# Swapping side chains on a minibinder for a sugar phosphotransferase EIIA

Target sequence: MEKPFFLIGGIFFTLTNFNKICPKETPTFVFLKSVLYNETRNFCLGKAEPTTNTKKSLFDPEAVFVTDLTDRNEIFKTVSQKLYDLGYVKEDFLGDIIEREDKYPTGISMRPLSRELPDVAVPHTEGDYVSAQLIVPIALRNSATFNNMVNPSEALEVKFLFLILNNDPDMHSTILAKIMDFLAGTSVDDLNELFNSDSNKEIYDFLENNFEIEK

Starting binder: MFFKNFTKEQNELFGNLYDILVETLKAAGDKELEKKFLDFGEKAEANPDITAAQFYRDLILIFLIAQ

Structure prediction before any mutation:
Amino acid sequence: MEKPFFLIGGIFFTLTNFNKICPKETPTFVFLKSVLYNETRNFCLGKAEPTTNTKKSLFDPEAVFVTDLTDRNEIFKTVSQKLYDLGYVKEDFLGDIIEREDKYPTGISMRPLSRELPDVAVPHTEGDYVSAQLIVPIALRNSATFNNMVNPSEALEVKFLFLILNNDPDMHSTILAKIMDFLAGTSVDDLNELFNSDSNKEIYDFLENNFEIEK
Amino acid sequence: MFFKNFTKEQNELFGNLYDILVETLKAAGDKELEKKFLDFGEKAEANPDITAAQFYRDLILIFLIAQ
């Protein structure tokens, strides 16, 4: 049985866990890591609000997009530039997200939930190029081609993207689960209204009010 | 597998999808992901009230987390 050794931001670390992410360092570095541990506590315990985002929102109204672009890599380029200007991503983010989408497609067929829904994608990359925890909604006025995650040889015509920015590996599965809960739990009519919206503000408002993080 | 809250078409679709995915993972030798899918199938069959939306959400989430 592993006992917690120290707490950083709501995350308990065991001696074994800490040694994996903090290799042998000077005693001063080990001490500084323990202080930082108190800042990430919430995600490991499933209690209280997340420490890396004490605000309750995974959305930023300045990071919501509606575009006429249909080329996947041009969409990534345009969005990445704005996210860089906002300070959310580093310089190499664009190259990395293109490479990751090529290797591990993120297209999700919505047809198993309803034939009346367009398809979506959830592009993301590792946290090394990211300075935030944010879901970036991208509404496509005209569909873009993404490959199906569960059948990579199949092309999907995607109308909406949830681009995921996450710099906390402990939150990875939680953010993904919330996106899937939202997609599966929202009515067809509401999803179609969201996916076909021409308004950044309407997209933000709907998601902020209906894409809840359960506590 | 057969679920009462699925339409006839959904039972056929998801049964075929699940079987193809499990066979693909066996052929690839991905024992950890194969086990997760087999465990998911057992849990779904033990839940008589599972909906098609919940089944699909859980299935896709296994893929998303594994990547």
């Amino acid at each position: 049985m592993e006992k917690p050794f120290f707490l950083i931001g709501g995350i308990f670390f065991t001696l074994t866990n800490f040694n994996k992410i903090c290799p042998k360092e000077t005693p001063t570095f080990v001490f500084l890591k323990s202080v930082l541990y108190n800042e990430t506590r919430n995600f490991c315990l499933g209690k209280a609000e997340p420490t890396t985002n004490t605000k309750k929102s995974l959305f930023d109204p300045e990071a919501v997009f509606v575009t006429d672009l249909t080329d996947r890599n041009e969409i990534f380029k345009t969005v990445s530039q704005k996210l860089y200007d906002l300070g959310y991503v580093k310089e190499d983010f664009l190259g990395d997200i293109i490479e990751r989408e090529d290797k591990y497609p993120t297209g999700i067929s919505m047809r198993p939930l309803s034939r009346e829904l367009p398809d979506v994608a959830v592009p993301h990359t590792e946290g090394d190029y990211v300075s935030a925890q944010l879901i970036v909604p991208i509404a496509l006025r005209n569909s873009a081609t993404f490959n199906n995650m569960v059948n990579p040889s199949e092309a999907l015509e995607v109308k909406f993207l949830f681009l995921i920015l996450n710099n906390d590996p402990d939150m990875h599965s939680t953010i993904l689960a919330k996106i899937m809960d939202f997609l599966a739990g929202t009515s067809v009519d509401d999803l179609n209204e969201l996916f076909n919206s021409d308004s950044n503000k309407e997209i933000y408002d709907f998601l902020e009010n209906n894409f809840e993080i359960e506590k | 597998m057969f679920f009462k809250n699925f339409t006839k078409e959904q039972n056929e679709l998801f049964g075929n999808l699940y079987d193809i995915l499990v066979e693909t993972l066996k052929a690839a030798g991905d024992k950890e992901l194969e086990k997760k899918f087999l465990d998911f199938g057992e849990k779904a069959e033990a839940n008589p009230d599972i909906t098609a939306a919940q089944f699909y959400r859980d299935l896709i989430l296994i893929f998303l987390i594994a990547q």

The target was the galactitol/fructose-specific EIIA component of the phosphoenolpyruvate-dependent sugar phosphotransferase system from Lactobacillaceae. Its site combined a hydrophobic surface, including I108, P112, L113, M149, V150, L176 and M180, with charged residues such as R115 and D181.

The 67-residue minibinder engaged it mainly through helix 3, while L13 and F14 of helix 1 touched target P112. Each variant was built on the best design so far, called the template, and compared with it. All structures and changes in binding were computed, not measured.

## R57L + I65N

R57L + I65N sharply reduced predicted binding. In the template, binder R57 formed a salt bridge with target D181 and lay against M180 and A184, while binder I65 touched target S173. Leucine cannot pair with an aspartate, a plausible cost, but the variant could not be placed reliably on the target.

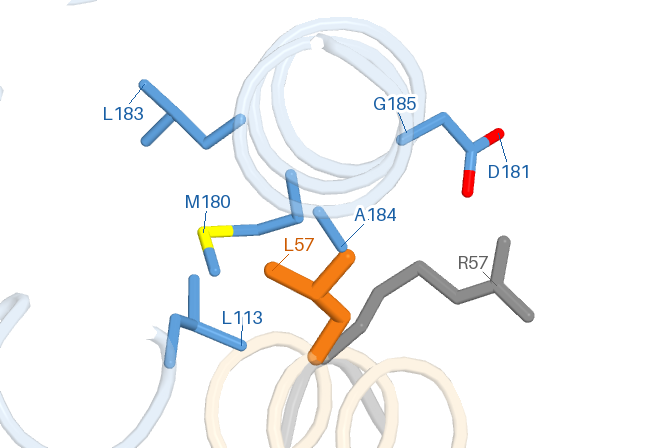
R57L overlaid on the template pose near target M180, D181 and A184, with the old side chain gray, the new one orange and target residues blue. In every panel, a dashed line is a polar contact in that particular model; the discussion ignores those that don't recur across predictions.

## I60K + F63M + I65Y

With I60K + F63M + I65Y, the modelled interaction became far weaker, and no dependable pose emerged. Binder I60 had contacted target I108 and M180, and binder F63 had covered target M149 and V150. Burying a charged lysine may have been costly, although the swaps were not separated.

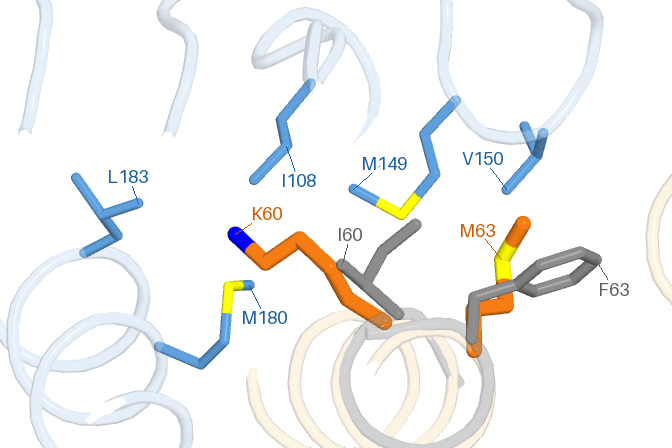
I60K + F63M on the template pose, beside target I108, M149, V150 and M180.

## A53D + R57H + Q67W

A53D + R57H + Q67W was a much poorer predicted binder, with an uncertain pose. Binder A53 had only grazed target L113 and A184, so aspartate would bring charge to nonpolar surroundings. Histidine, short and mostly neutral, was probably also a weak partner for target D181.

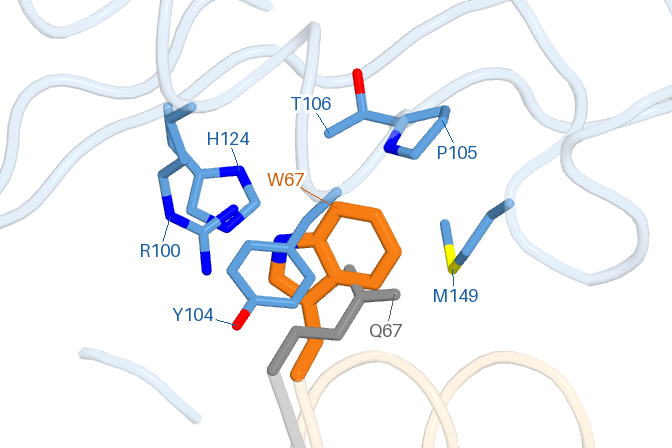
Q67W on the template pose, near target R100, Y104 and M149.

## R57I + Q67W

The modelled interface deteriorated badly with R57I + Q67W, leaving no trustworthy arrangement. Binder Q67 had hydrogen-bonded to target R100 through backbone atoms, which a swap need not disturb. Removing the arginine was the likelier problem, though tryptophan's bulk could have contributed.

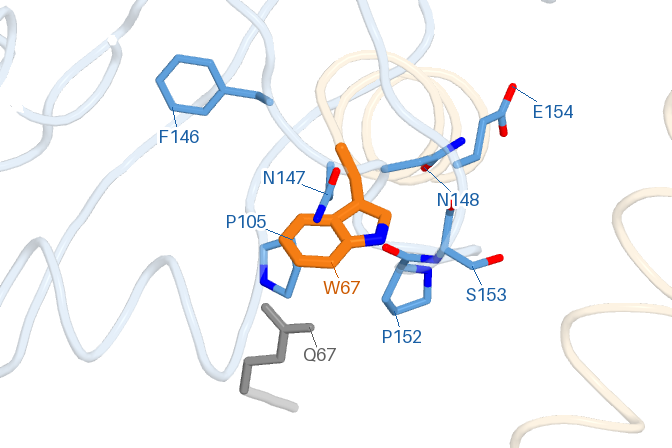
Q67W on the template pose, with target P105, F146 and N148.

## Y56N + L61I

Y56N + L61I greatly reduced predicted binding and gave no clear pose. Binder Y56 had rested on target S109, P112 and L113 and hydrogen-bonded to the S109 backbone, while binder L61 met target L176 and A177. Asparagine would cover much less surface, and isoleucine's branching may have fitted differently.

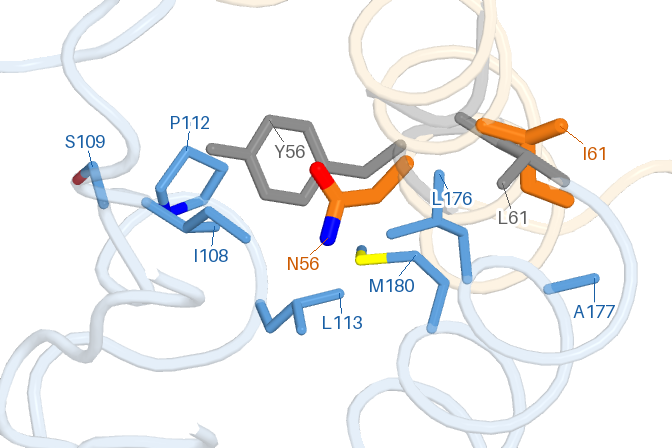
Y56N + L61I on the template pose, among target S109, P112, L113, L176 and A177.

## A52P + Y56F

A52P + Y56F left predicted binding essentially unchanged, so the template stayed. In a shifted pose, F56 lacked the hydrogen bond but met target M110, L113 and M180, and P52 brushed target L113. Binder E9 gained a salt bridge to target R115, and binder A53 reached target A184. These contacts may have offset the missing hydroxyl.

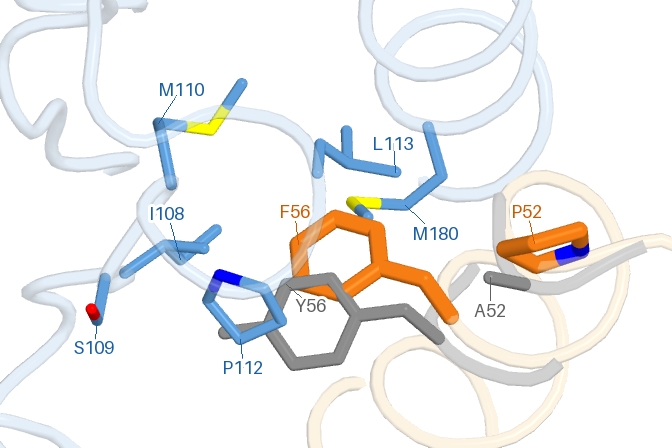
A52P + Y56F beside target M110, L113 and M180.

## R57I + Q67I

R57I + Q67I made the modelled interaction much weaker, with no settled pose. R57I had now fared similarly alongside two different residues at position 67, which suggested, without proving, that the lost salt bridge to target D181 mattered.

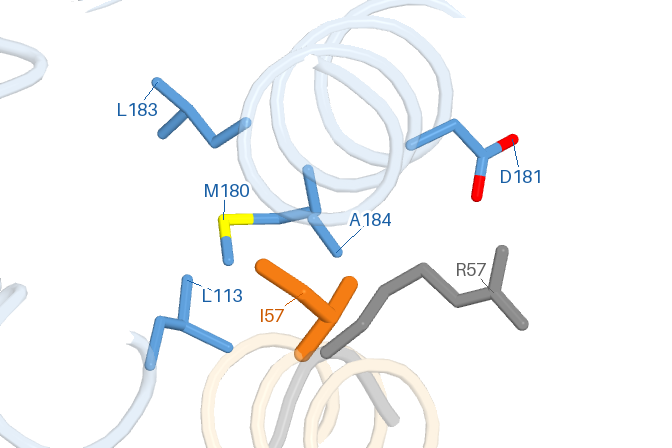
R57I on the template pose, near target M180, D181 and A184.

## R57E + L61K + I65L

Predicted binding was steeply reduced by R57E + L61K + I65L, and the binder's placement was unreliable. In the template arrangement, E57 would face a like charge in target D181, and K61 would meet nonpolar target L176 and A177. Either mismatch could have been responsible.

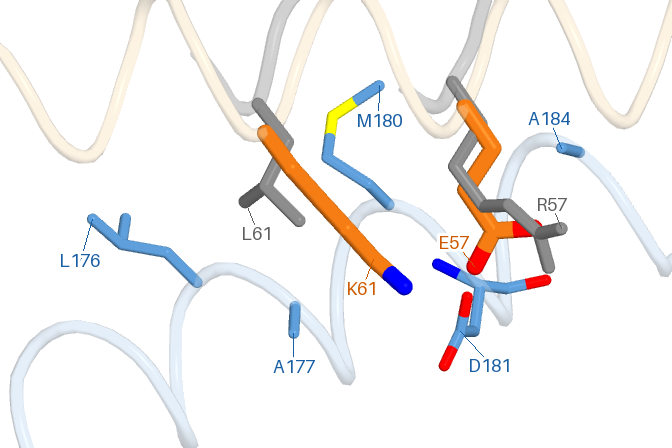
R57E + L61K on the template pose, with target L176, A177 and D181.

## D49E + Y56M + F63K

D49E + Y56M + F63K gave a far poorer predicted binder that lacked a credible pose. Binder D49, in a loop, had made no consistent contact. Suspicion therefore fell on losing the ring at position 56 and placing lysine against target M149 and V150.

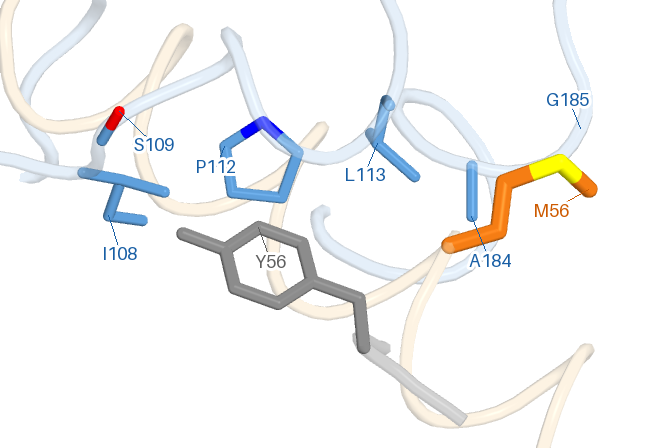
Y56M on the template pose, near target S109, P112 and L113.

## F14L + Y56W

F14L + Y56W greatly improved predicted binding and became the template. W56 kept the hydrogen bond to the target S109 backbone while spreading across target I108, M110, P112, L113, M180, L183 and A184. Tryptophan offers both a broad nonpolar face and a hydrogen-bond donor, which seemed to suit this patch.

L14 still touched target P112. As the pose shifted, binder E9 paired with target R115, binder Q10 hydrogen-bonded to the target P112 backbone, and binder L13 reached target R111. Both swaps may have contributed.

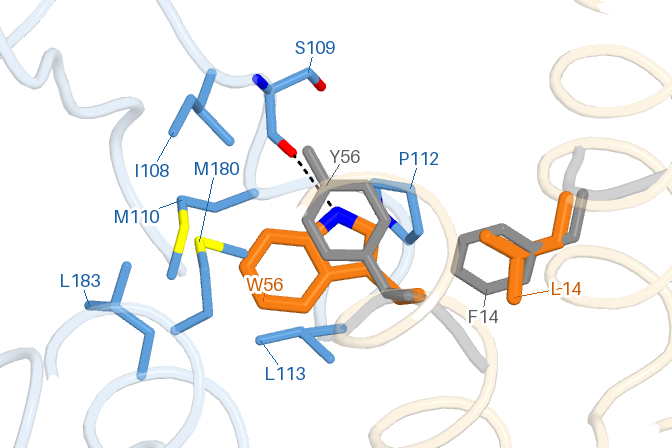
F14L + Y56W near target S109, M110, P112 and M180, with the old binder overlaid on the new pose.

## Q10Y + R57N

With Q10Y + R57N, the modelled interface deteriorated severely, and no reliable pose remained. The swaps removed the glutamine bonded to the target P112 backbone and the arginine paired with target D181, so both helices may have lost a polar anchor.

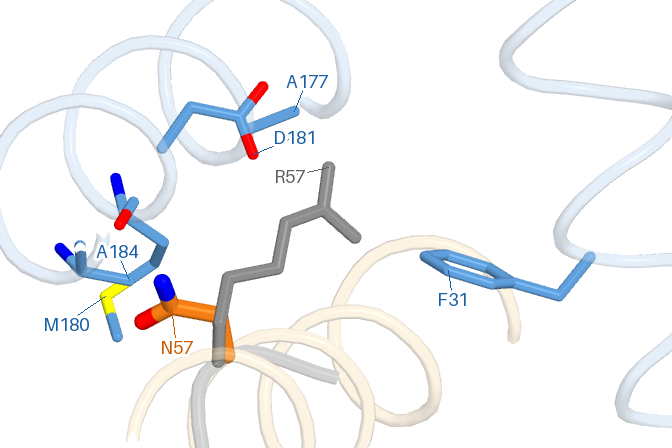
R57N on the template pose, beside target M180, D181 and A184.

## R57L + F63I

R57L + F63I was a much poorer predicted binder, its position on the target unresolved. Isoleucine kept position 63 hydrophobic for target M149 and V150, albeit with a different shape. The missing charge opposite target D181 again offered a likely explanation.

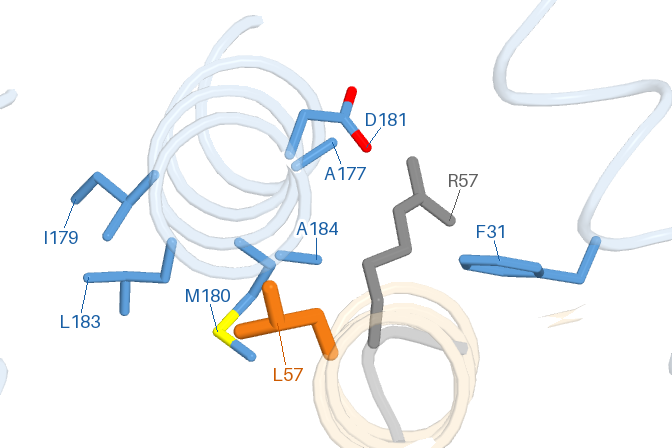
R57L on the template pose, with target A177, M180 and D181.

## L17E + I60N + F63Q

L17E + I60N + F63Q strengthened the modelled interaction, and all three swaps entered the template. E17 preserved contact with target V150 and added a hydrogen bond to target N148, despite the nearby negative charge of target E154. N60 still lay against target M149 and M180, and Q63 against M149 and V150.

Binder L13, I20 and Q67 also gained contacts with target P112, N151 and M149, respectively. Neutral amides were apparently tolerated at 60 and 63, but no single swap could be credited.

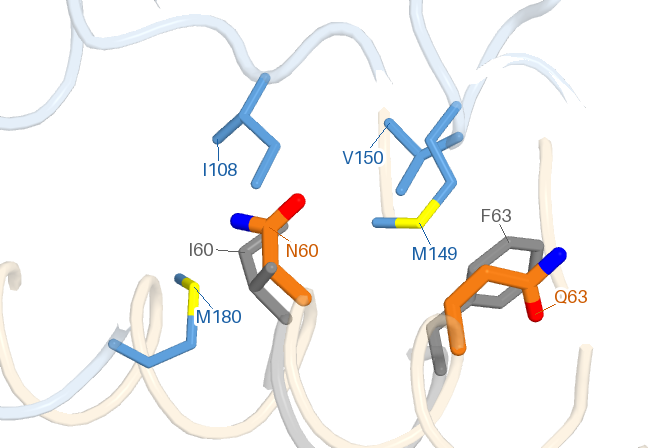
I60N + F63Q beside target I108, M149, V150 and M180.

## I20V + Q63M

Predicted binding was about the same with I20V + Q63M, and neither swap was kept. V20 still touched target N151, and M63 retained target M149 and V150. Methionine resembles glutamine in length and flexibility, which may have mattered more than polarity.

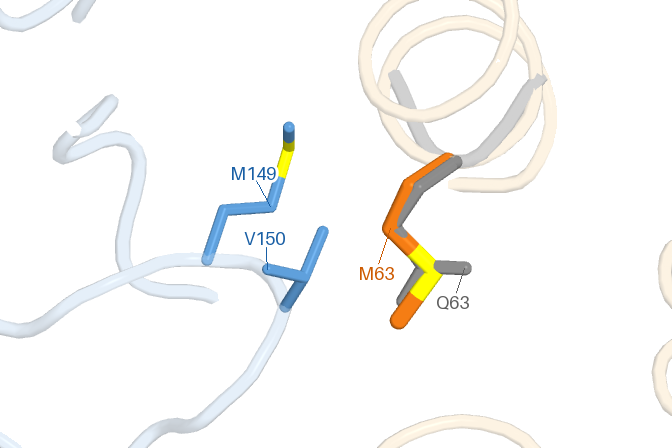
Q63M next to target M149 and V150.

## Q10R + L14Y

Q10R + L14Y weakened the modelled interaction drastically. R10 lost the hydrogen bond to the target P112 backbone and only skimmed P112 and L113. Y14 formed its own bond to that backbone, but binder E9 no longer packed against target R115. These modest changes did not fully explain so large a drop.

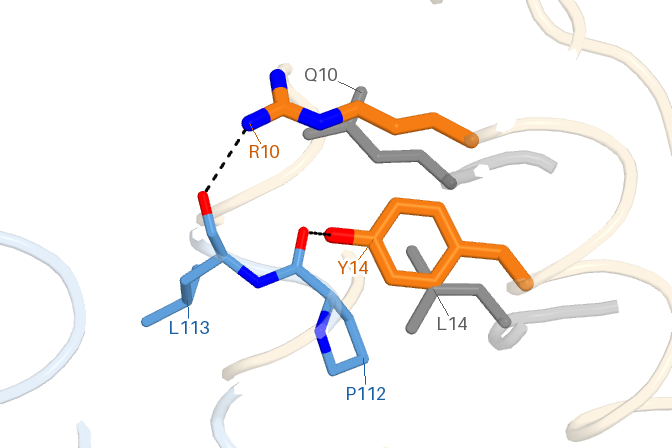
Q10R + L14Y near target P112 and L113.

## E9R + L14A + I20K

E9R + L14A + I20K reduced predicted binding. Binder E9 had formed salt bridges with target R111 and R115; R9 bonded to the R111 backbone but put positive charge beside R115. Binder A14 lost hold of target P112, while K20 still touched target N151. Binder L13 also lost its packing and E17 its hydrogen bond, suggesting that helix 1 had loosened.

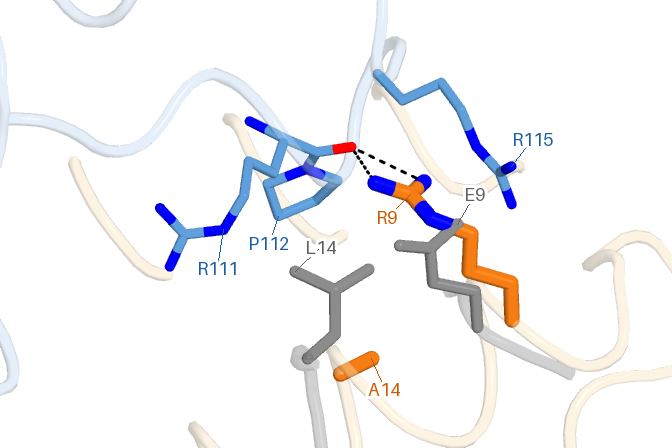
E9R + L14A with target R111, P112 and R115.

## Q10F + Q63Y

The modelled interface deteriorated sharply with Q10F + Q63Y. F10 rested on target P112 but could not hydrogen-bond to its backbone, and Y63 stayed against target M149 and V150. The lost bond was the clearest difference, though tyrosine's effect was not isolated.

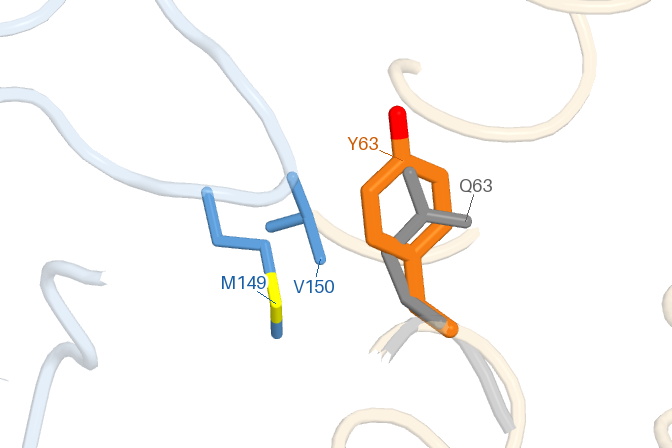
Q63Y beside target M149 and V150.

## E17N + L21F + Q63M

E17N + L21F + Q63M was a poorer predicted binder. N17 touched target V150 but lost the hydrogen bond to N148. F21 kept leucine's contact with target V150, while M63 retained only target M149. Since Q63M had been tolerated earlier, the shorter residue at 17 or the bulkier one at 21 seemed the likelier cause.

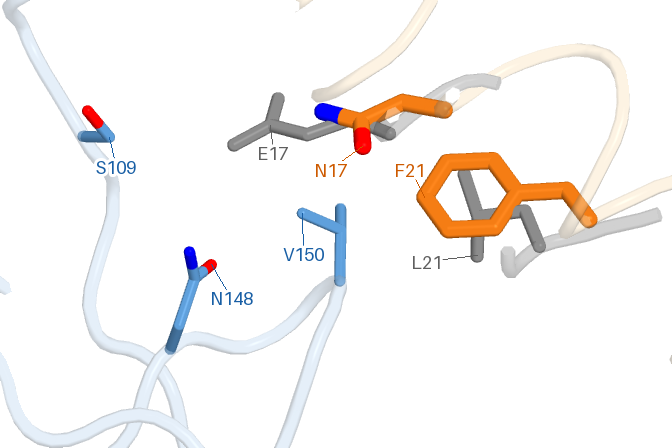
E17N + L21F near target S109, N148 and V150.

## The best design and what the target wants

The best design carried F14L + L17E + Y56W + I60N + F63Q and was a far better predicted binder than the start.

Its sequence: MFFKNFTKEQNELLGNEYDILVETLKAAGDKELEKKFLDFGEKAEANPDITAAQFWRDLNLIQLIAQ

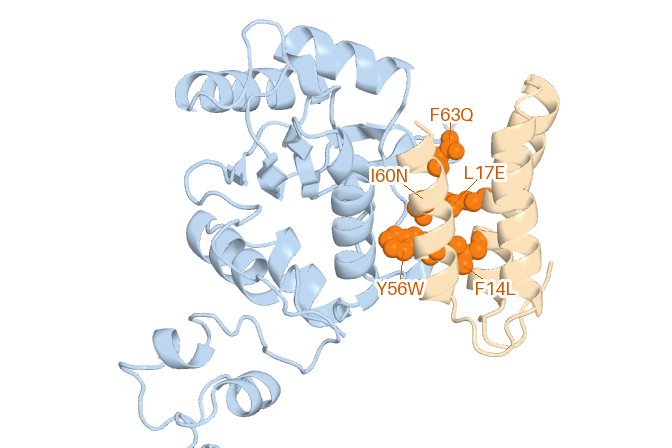
The whole final complex, with the target pale blue, the binder pale orange and side chains that differ from the start as orange spheres.

On binder helix 3, the predictions favored an aromatic residue at 56, with tryptophan covering the most hydrophobic surface, and arginine at 57 opposite target D181. Every variant lacking R57 fared far worse, although each carried other swaps too. Binder L61 and L64 supplied nonpolar packing around target L176 and M180. Positions 60 and 63 accepted hydrophobic residues or neutral amides, whereas variants with lysine at 60, 61 or 63 were disfavored.

On helix 1, the predictions favored glutamate at 9 facing target R111 and R115, glutamine at 10 for the target P112 backbone, leucines at 13 and 14 against that proline, and glutamate at 17 reaching target N148. They argued against positive charge at 9, replacing Q10 or shrinking 14 to alanine, though these lessons also came from combined swaps.